The target was the growth inhibitor PemK from an unclassified Limnohabitans.

Target sequence: MTSKPSFSVGDVVMIVFPYTDLSSNKLRPAVLITHPDRDGDFIAAAVTSKSGHEGSLPLSNTDMVAGNLKKDSYIRADKLFTFHASIVKRNIGQVKPGIVRNTLNVLCPVLGCC

Starting minibinder: MSREERRRRRRFKLLGSNSLFSYLSQNGVRASVEDAIEEVVEFFRGEYDEEEPRRTARRLIRRIREAFQ

The two are predicted to dock like this:
């Protein structure tokens, strides 16, 4: 990557998430959990400020190596999705490496990885 | 490919991946990878050729497994 901004595993980005409602282009934060594939697609986990989701992981500014969260948040390990780099509106920071691993651990038993 | 088709493919990738991973995480040890793939196929029934959701779901699962490496 020599000529444009690159994204890294653990980056916290703002994206447009469809299906949040039929009339909305709301920006949503997400944490990148993979490098981009050959098509430029990432897999990411949704980030929310709402508590109470079973299996969500707390995310606060002490978990960030760069950037800041406006408020305490949660990583939805049950809400992974893929998207192309072109729909990223902003990069707002990066989480510590262990946070990404913890997020993946939710799926590890089902996928036979641990 | 038209702009509408390009938008539809991006929406498919986003929604299909969300459906797949939500199924796996919510059903835990009772789910199999093949059951999760069939859930994605059913989610898009009538909208896409059946082969496309299967191929996409299998690729996504492979990528997550590789991320643990």
């Amino acid at each position: 990557m020599t000529s444009k901004p690159s994204f890294s595993v653990g980056d916290v980005v703002m994206i447009v998430f469809p299906y949040t409602d039929l009339s909305s282009n709301k920006l949503r934060p997400a944490v990148l959990i993979t490098h981009p594939d050959r098509d430029g697609d990432f897999i990411a986990a949704a980030v929310t400020s709402k508590s109470g989701h079973e299996g969500s992981l707390p995310l606060s500014n002490t978990d960030m190596v760069a950037g800041n969260l406006k408020k305490d948040s949660y990583i939805r390990a049950d809400k992974l999705f893929t998207f192309h780099a072109s729909i990223v509106k902003r990069n707002i920071g990066q989480v510590k490496p262990g946070i990404v691993r913890n997020t993946l651990n939710v799926l590890c038993p089902v996928l036979g990885c641990c | 490919m038209s702009r509408e088709e390009r938008r539809r493919r991006r929406r498919f990738k986003l929604l299909g991946s969300n459906s797949l991973f939500s199924y796996l995480s919510q059903n835990g040890v009772r789910a199999s990878v093949e059951d999760a793939i069939e859930e994605v196929v059913e989610f898009f029934r009538g909208e896409y050729d059946e082969e496309e959701p299967r191929r996409t779901a299998r690729r996504l699962i492979r990528r997550i497994r590789e991320a643990f490496q």

All structures and effects on binding described here came from computational prediction, and none was measured at the bench.

The first mutant changed Ser25 to Ile in the binder's first helix, and predicted binding improved. The starting design had no reliable docked position, whereas Ile25 settled against the target's Val106, Leu107, Glu54 and Asp78. A branched hydrocarbon probably suited the two nonpolar residues better than a small hydroxyl did. This mutant became the current lead.

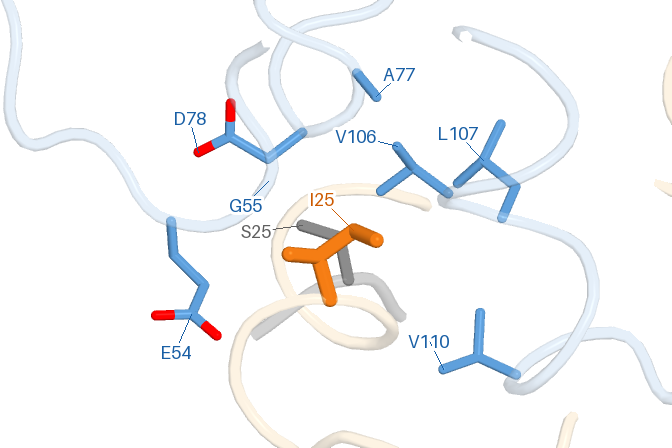
Ser25 to Ile near the target's Glu54, Asp78, Val106 and Leu107, with the old side chain gray, the new one orange and target residues blue. Throughout, dashed lines are the polar contacts of just the one model drawn; the text follows the consensus of the predictions, so the two can differ.

Arg65 to Met, in the third helix, yielded a binder predicted to grip less firmly than the current lead. Arg65 had hydrogen-bonded to the backbone of the target's Leu111 and rested against Cys113. Methionine's side chain cannot donate that bond, which may explain why the model could no longer place the binder with confidence. Arg65 stayed.

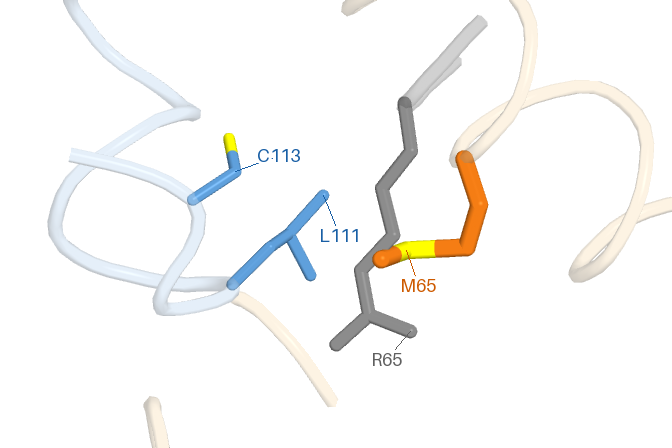
Arg65 to Met beside the target's Leu111 and Cys113.

For Arg63 to Gln, also in the third helix, the computed change in binding was negligible. Glutamine kept arginine's hydrogen bonds to the target's Thr34 and to the backbone of His35 and Asp41, along with its packing on Ile43, but gave up the salt bridge to Asp37. Hydrogen bonding therefore seemed to matter more here than charge. The replacement was not carried forward.

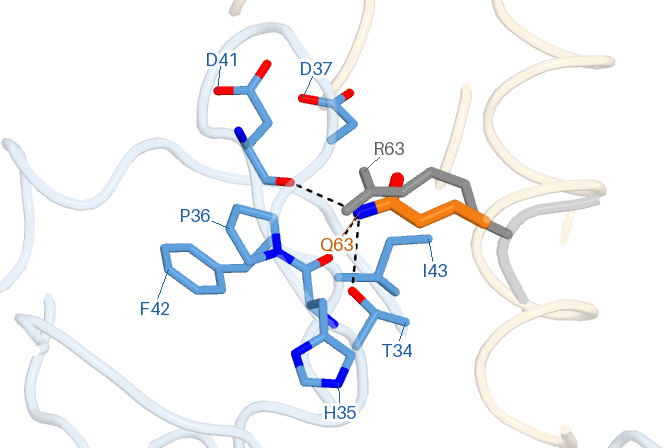
Arg63 to Gln among the target's Thr34, His35, Asp37, Asp41 and Ile43.

Leu14 to Phe was evaluated in the first helix, and gave a far tighter predicted binder. Leucine had touched the target's Pro18 and Phe81. Phenylalanine kept both and also reached Phe17, Tyr19 and Phe83, its broad ring apparently filling this aromatic patch more completely. This mutant became the current lead.

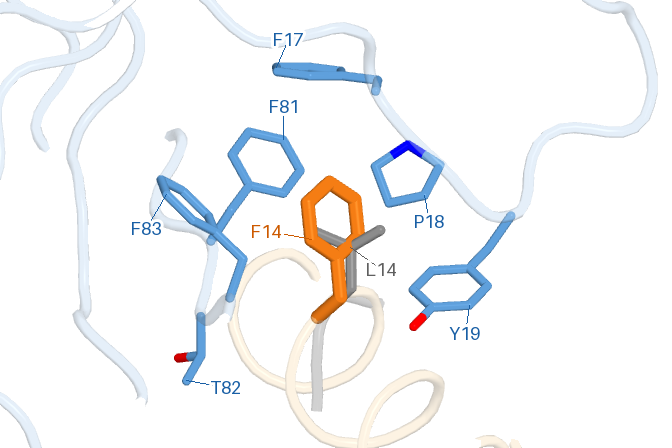
Leu14 to Phe against the target's Phe17, Pro18, Tyr19, Phe81 and Phe83.

With Arg10 to Val, in the same helix, predicted binding deteriorated sharply. Arg10 had formed a salt bridge with the target's Asp41, hydrogen-bonded to the backbone of Asp39 and lain against His84. Valine, short and uncharged, made no lasting contact, and the binder's Lys13 also lost its salt bridge to the target's Asp37. Reach and polarity both plausibly mattered along this acidic edge, and Arg10 was retained.

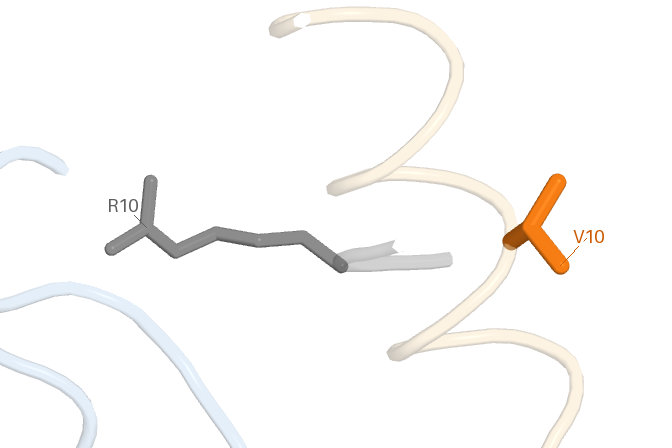
Arg10 to Val, with the old binder laid onto the new pose and no target residue near enough to draw.

Leu15 to Glu produced a mutant expected to hold the target far less firmly. Leu15, in the first helix, had no consistent target contact, and glutamate only grazed the target's Tyr19. Farther off, the binder's Val33 and Leu60 lost their packing on the target's Leu111 and Thr82, respectively. A charge beside the aromatic patch may have been unfavorable, but the local contacts did not explain so large a drop. The replacement was discarded.

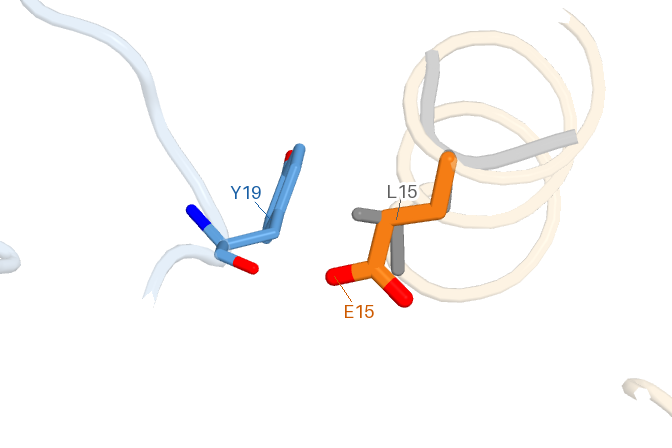
Leu15 to Glu near the target's Tyr19.

The predicted effect of Leu24 to Ala was a large decrease in binding. Leu24 had packed from the first helix onto the target's Val110, and with alanine no dependable complex emerged. A methyl group was presumably too short to cover that nonpolar surface. Leu24 stayed.

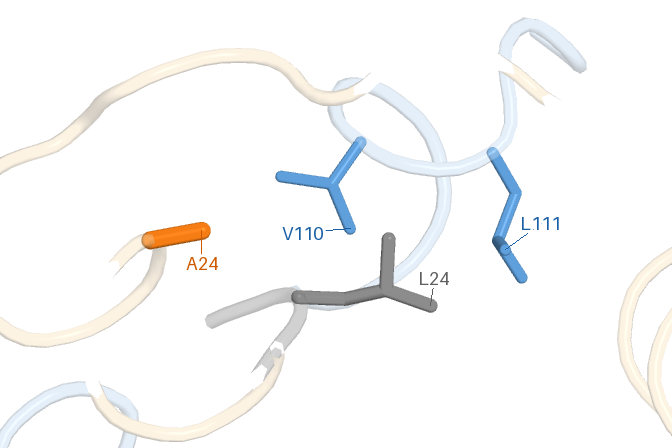
Leu24 to Ala, laid onto the earlier pose, by the target's Val110 and Leu111.

When Phe14 to Arg was tested, the result was a much looser binder in the model. Arginine found a salt bridge with the target's Asp41 and touched Thr82, but abandoned the whole aromatic patch. The binder's Arg10 meanwhile lost its own bridge to that aspartate. The new ion pair appeared to be poor compensation for the ring's packing, and Phe14 was kept.

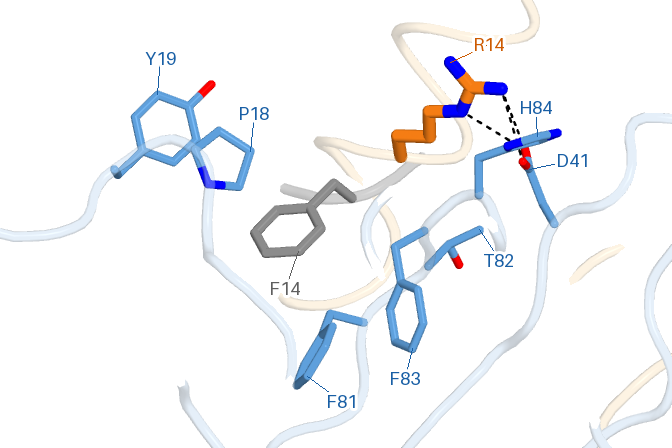
Phe14 to Arg near the target's Tyr19, Asp41, Phe81, Thr82 and Phe83.

For Leu24 to His, predicted binding fell steeply. Leucine's contact with the target's Val110 gave way to an uncertain docking, as it had with alanine. Histidine has bulk but is flat and polar, so the position seemed to need aliphatic character as well as size. The current lead was unchanged.

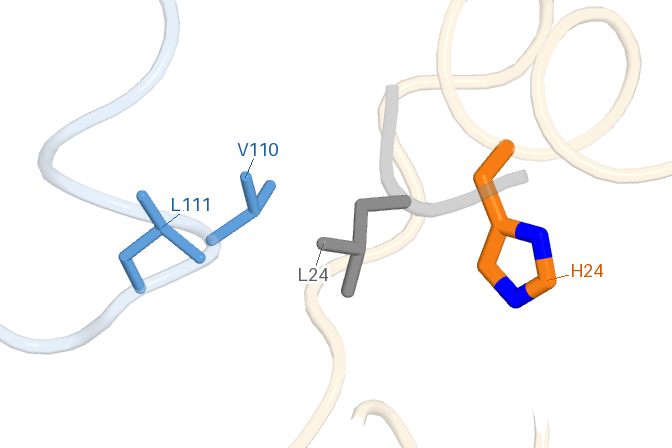
Leu24 to His, laid onto the earlier pose, beside the target's Val110 and Leu111.

Phe14 to Asp, Leu24 to Phe and Leu60 to Phe together yielded a binder predicted to grip far more weakly. The original residues had covered the target's aromatic patch, its Val110 and, from the third helix, its Ile43 and Thr82, respectively. The mutant had no trustworthy pose. Aspartate among aromatic rings was a plausible cause, but the effects could not be separated, and all three replacements were dropped.

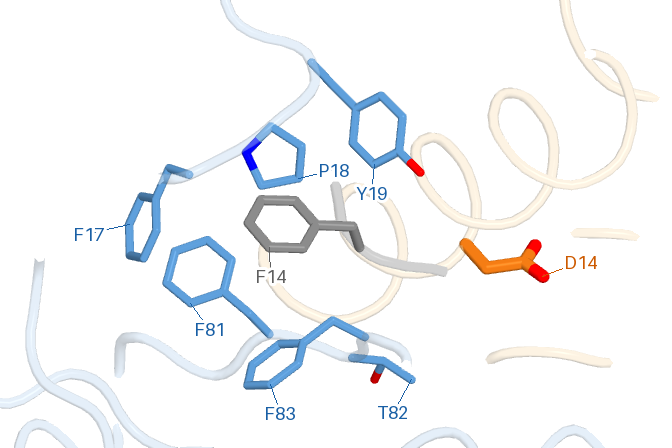
Phe14 to Asp, laid onto the earlier pose, among the target's Phe17, Pro18, Tyr19, Phe81 and Phe83.

The computed change for Ile64 to Gln was a large loss of binding. From the third helix, Ile64 had nestled among the target's Ile43, Leu104, Leu107 and Leu111. With glutamine the binder had no well-defined placement, probably because burying an amide among hydrocarbons leaves its hydrogen-bonding groups unsatisfied. Ile64 stayed.

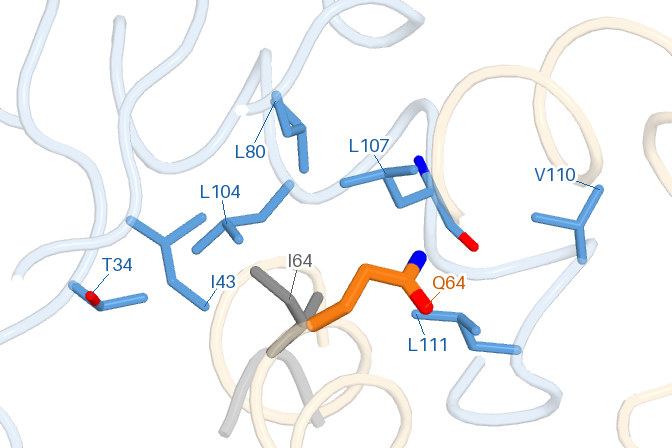
Ile64 to Gln among the target's Ile43, Leu104, Leu107 and Leu111.

Phe12 to Leu, Val29 to Pro and Leu60 to Ile were evaluated together, and the mutant was modelled as a tighter binder. Position 12, in the first helix, had no stable target contact before or after. In the loop that follows, Val29 had packed on the target's Pro109, while proline only brushed Val110. Ile60 touched the target's Ile43 and Thr82 more lightly than leucine had.

Elsewhere, the binder's Phe14 backbone and Ser17 gained hydrogen bonds to the backbone of the target's Thr82, although Arg10 and Lys13 lost their salt bridges to its Asp41 and Asp37. The first helix may have seated better, but no single replacement could be credited. All three passed into the current lead.

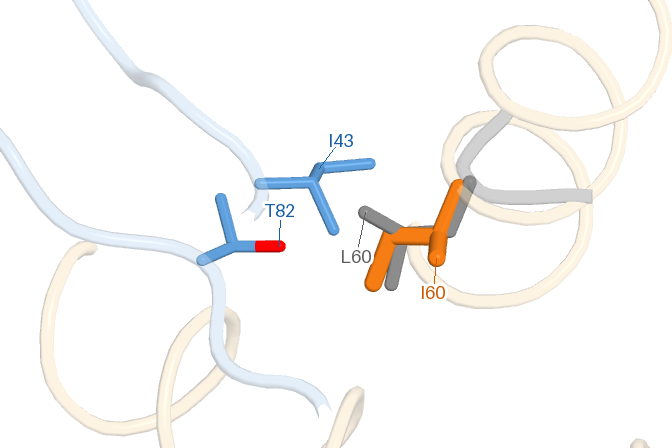
Leu60 to Ile beside the target's Ile43 and Thr82.

With Phe68 to Arg, at the end of the third helix, predicted binding held steady. Phenylalanine had lain on the target's Leu104, Cys108 and Cys113. Arginine lost Cys108, kept the others and added a hydrogen bond to Asn105, which seemed an even trade. Phe68 was retained.

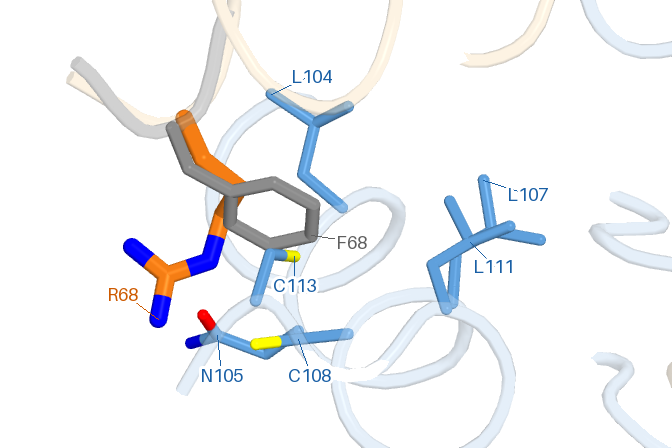
Phe68 to Arg near the target's Leu104, Asn105, Cys108 and Cys113.

Arg11 to Gln, Phe14 to Tyr and Leu24 to Gln, all in the first helix, gave a mutant expected to hold on much less firmly. Gln11 kept arginine's packing on the target's Tyr19 and added a hydrogen bond to it through the binder's backbone. Gln24 still touched the target's Val110 and now bonded to its backbone. Tyr14 remained on the aromatic patch but lost the target's Phe83 and the backbone bond to Thr82, and the binder's Ser17 lost its bond to that backbone too. Added polarity at nonpolar sites may have outweighed the new bonds, though no replacement was isolated. None was kept.

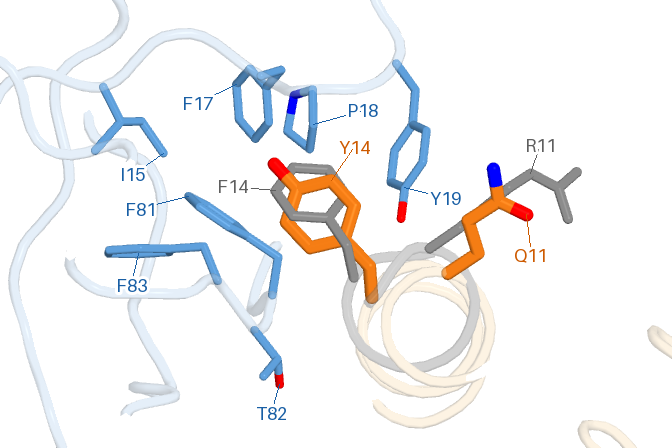
Phe14 to Tyr and Arg11 to Gln near the target's Phe17, Tyr19, Phe81, Thr82 and Phe83.

For Val33 to Ala, in the second helix, the predicted change in binding was minimal. Valine had packed on the target's Leu111, and alanine made no persistent contact. That packing was apparently dispensable, perhaps because other binder residues also covered this leucine. Val33 remained in the current lead.

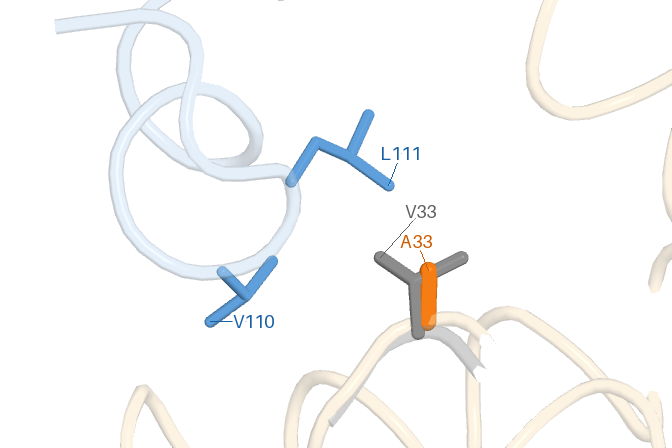
Val33 to Ala near the target's Val110 and Leu111.

Asn18 to Asp was tested in the first helix, and the mutant was predicted to bind about as tightly as the current lead. Both residues packed on the target's Phe81 and made a backbone-to-backbone hydrogen bond with Leu80. Aspartate added a salt bridge to the target's Lys79, whose benefit may have been offset by the cost of shedding water. The replacement was not adopted.

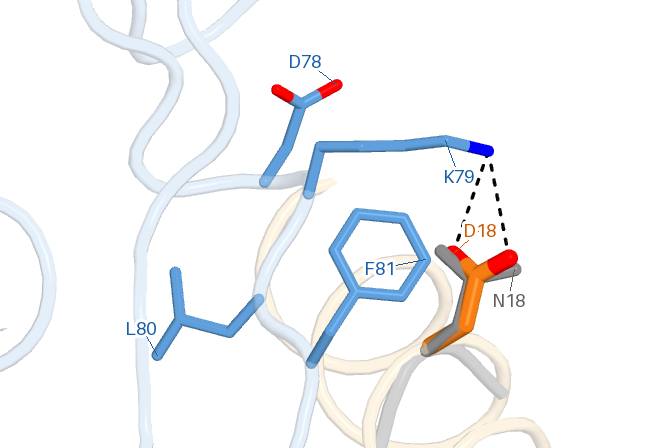
Asn18 to Asp beside the target's Lys79, Leu80 and Phe81.

With the neighboring Ser17 to Asp, predicted binding dropped markedly. Like serine, aspartate packed on the target's Phe81 and hydrogen-bonded to the side chain and backbone of Thr82, so its own contacts did not explain the drop. However, the binder's Phe14 lost its backbone bond to that threonine and Ile64 lost contact with the target's Ile33, even as Arg10 and Lys13 regained salt bridges. A larger, charged group may have disturbed the close fit. Ser17 stayed.

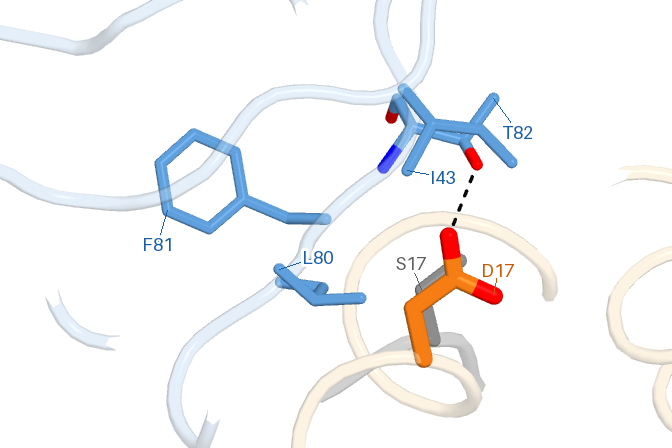
Ser17 to Asp against the target's Phe81 and Thr82.

The best design overall carried Phe12 to Leu, Leu14 to Phe, Ser25 to Ile, Val29 to Pro and Leu60 to Ile. It had a confidently modelled interface and far better predicted binding than the starting design.

Final sequence: MSREERRRRRRLKFLGSNSLFSYLIQNGPRASVEDAIEEVVEFFRGEYDEEEPRRTARRIIRRIREAFQ

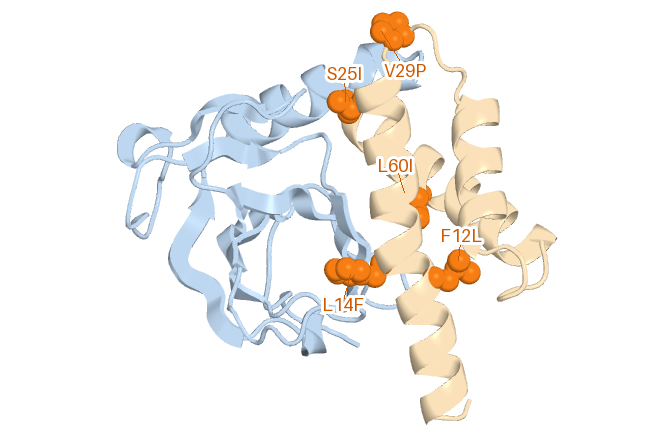
The final complex, with the target pale blue, the binder pale orange and side chains that differ from the start as orange spheres.

The predictions favored a binder that covered two nonpolar areas of the target. The patch formed by Phe17, Pro18, Tyr19, Phe81 and Phe83 was best served by phenylalanine at binder position 14. The surface running from the target's Leu104 to Leu111, together with Ile43, favored aliphatic side chains: leucine at binder position 24 and isoleucine at 25 and 64.

Around these anchors, the predictions favored a small neutral serine at binder position 17 against the target's Thr82, arginine at 10 near its His84, and arginine at 65 to bond with the backbone of its Leu111. Position 63 accepted either hydrogen-bond donor tried, and 18, 33 and 68 each tolerated a replacement. The changes to avoid were charge at 14, acidic residues at 15 and 17, small or polar residues at 24, a polar residue at 64, and nonpolar substitutes for the arginines at 10 and 65. Extra salt bridges did not by themselves improve predicted binding.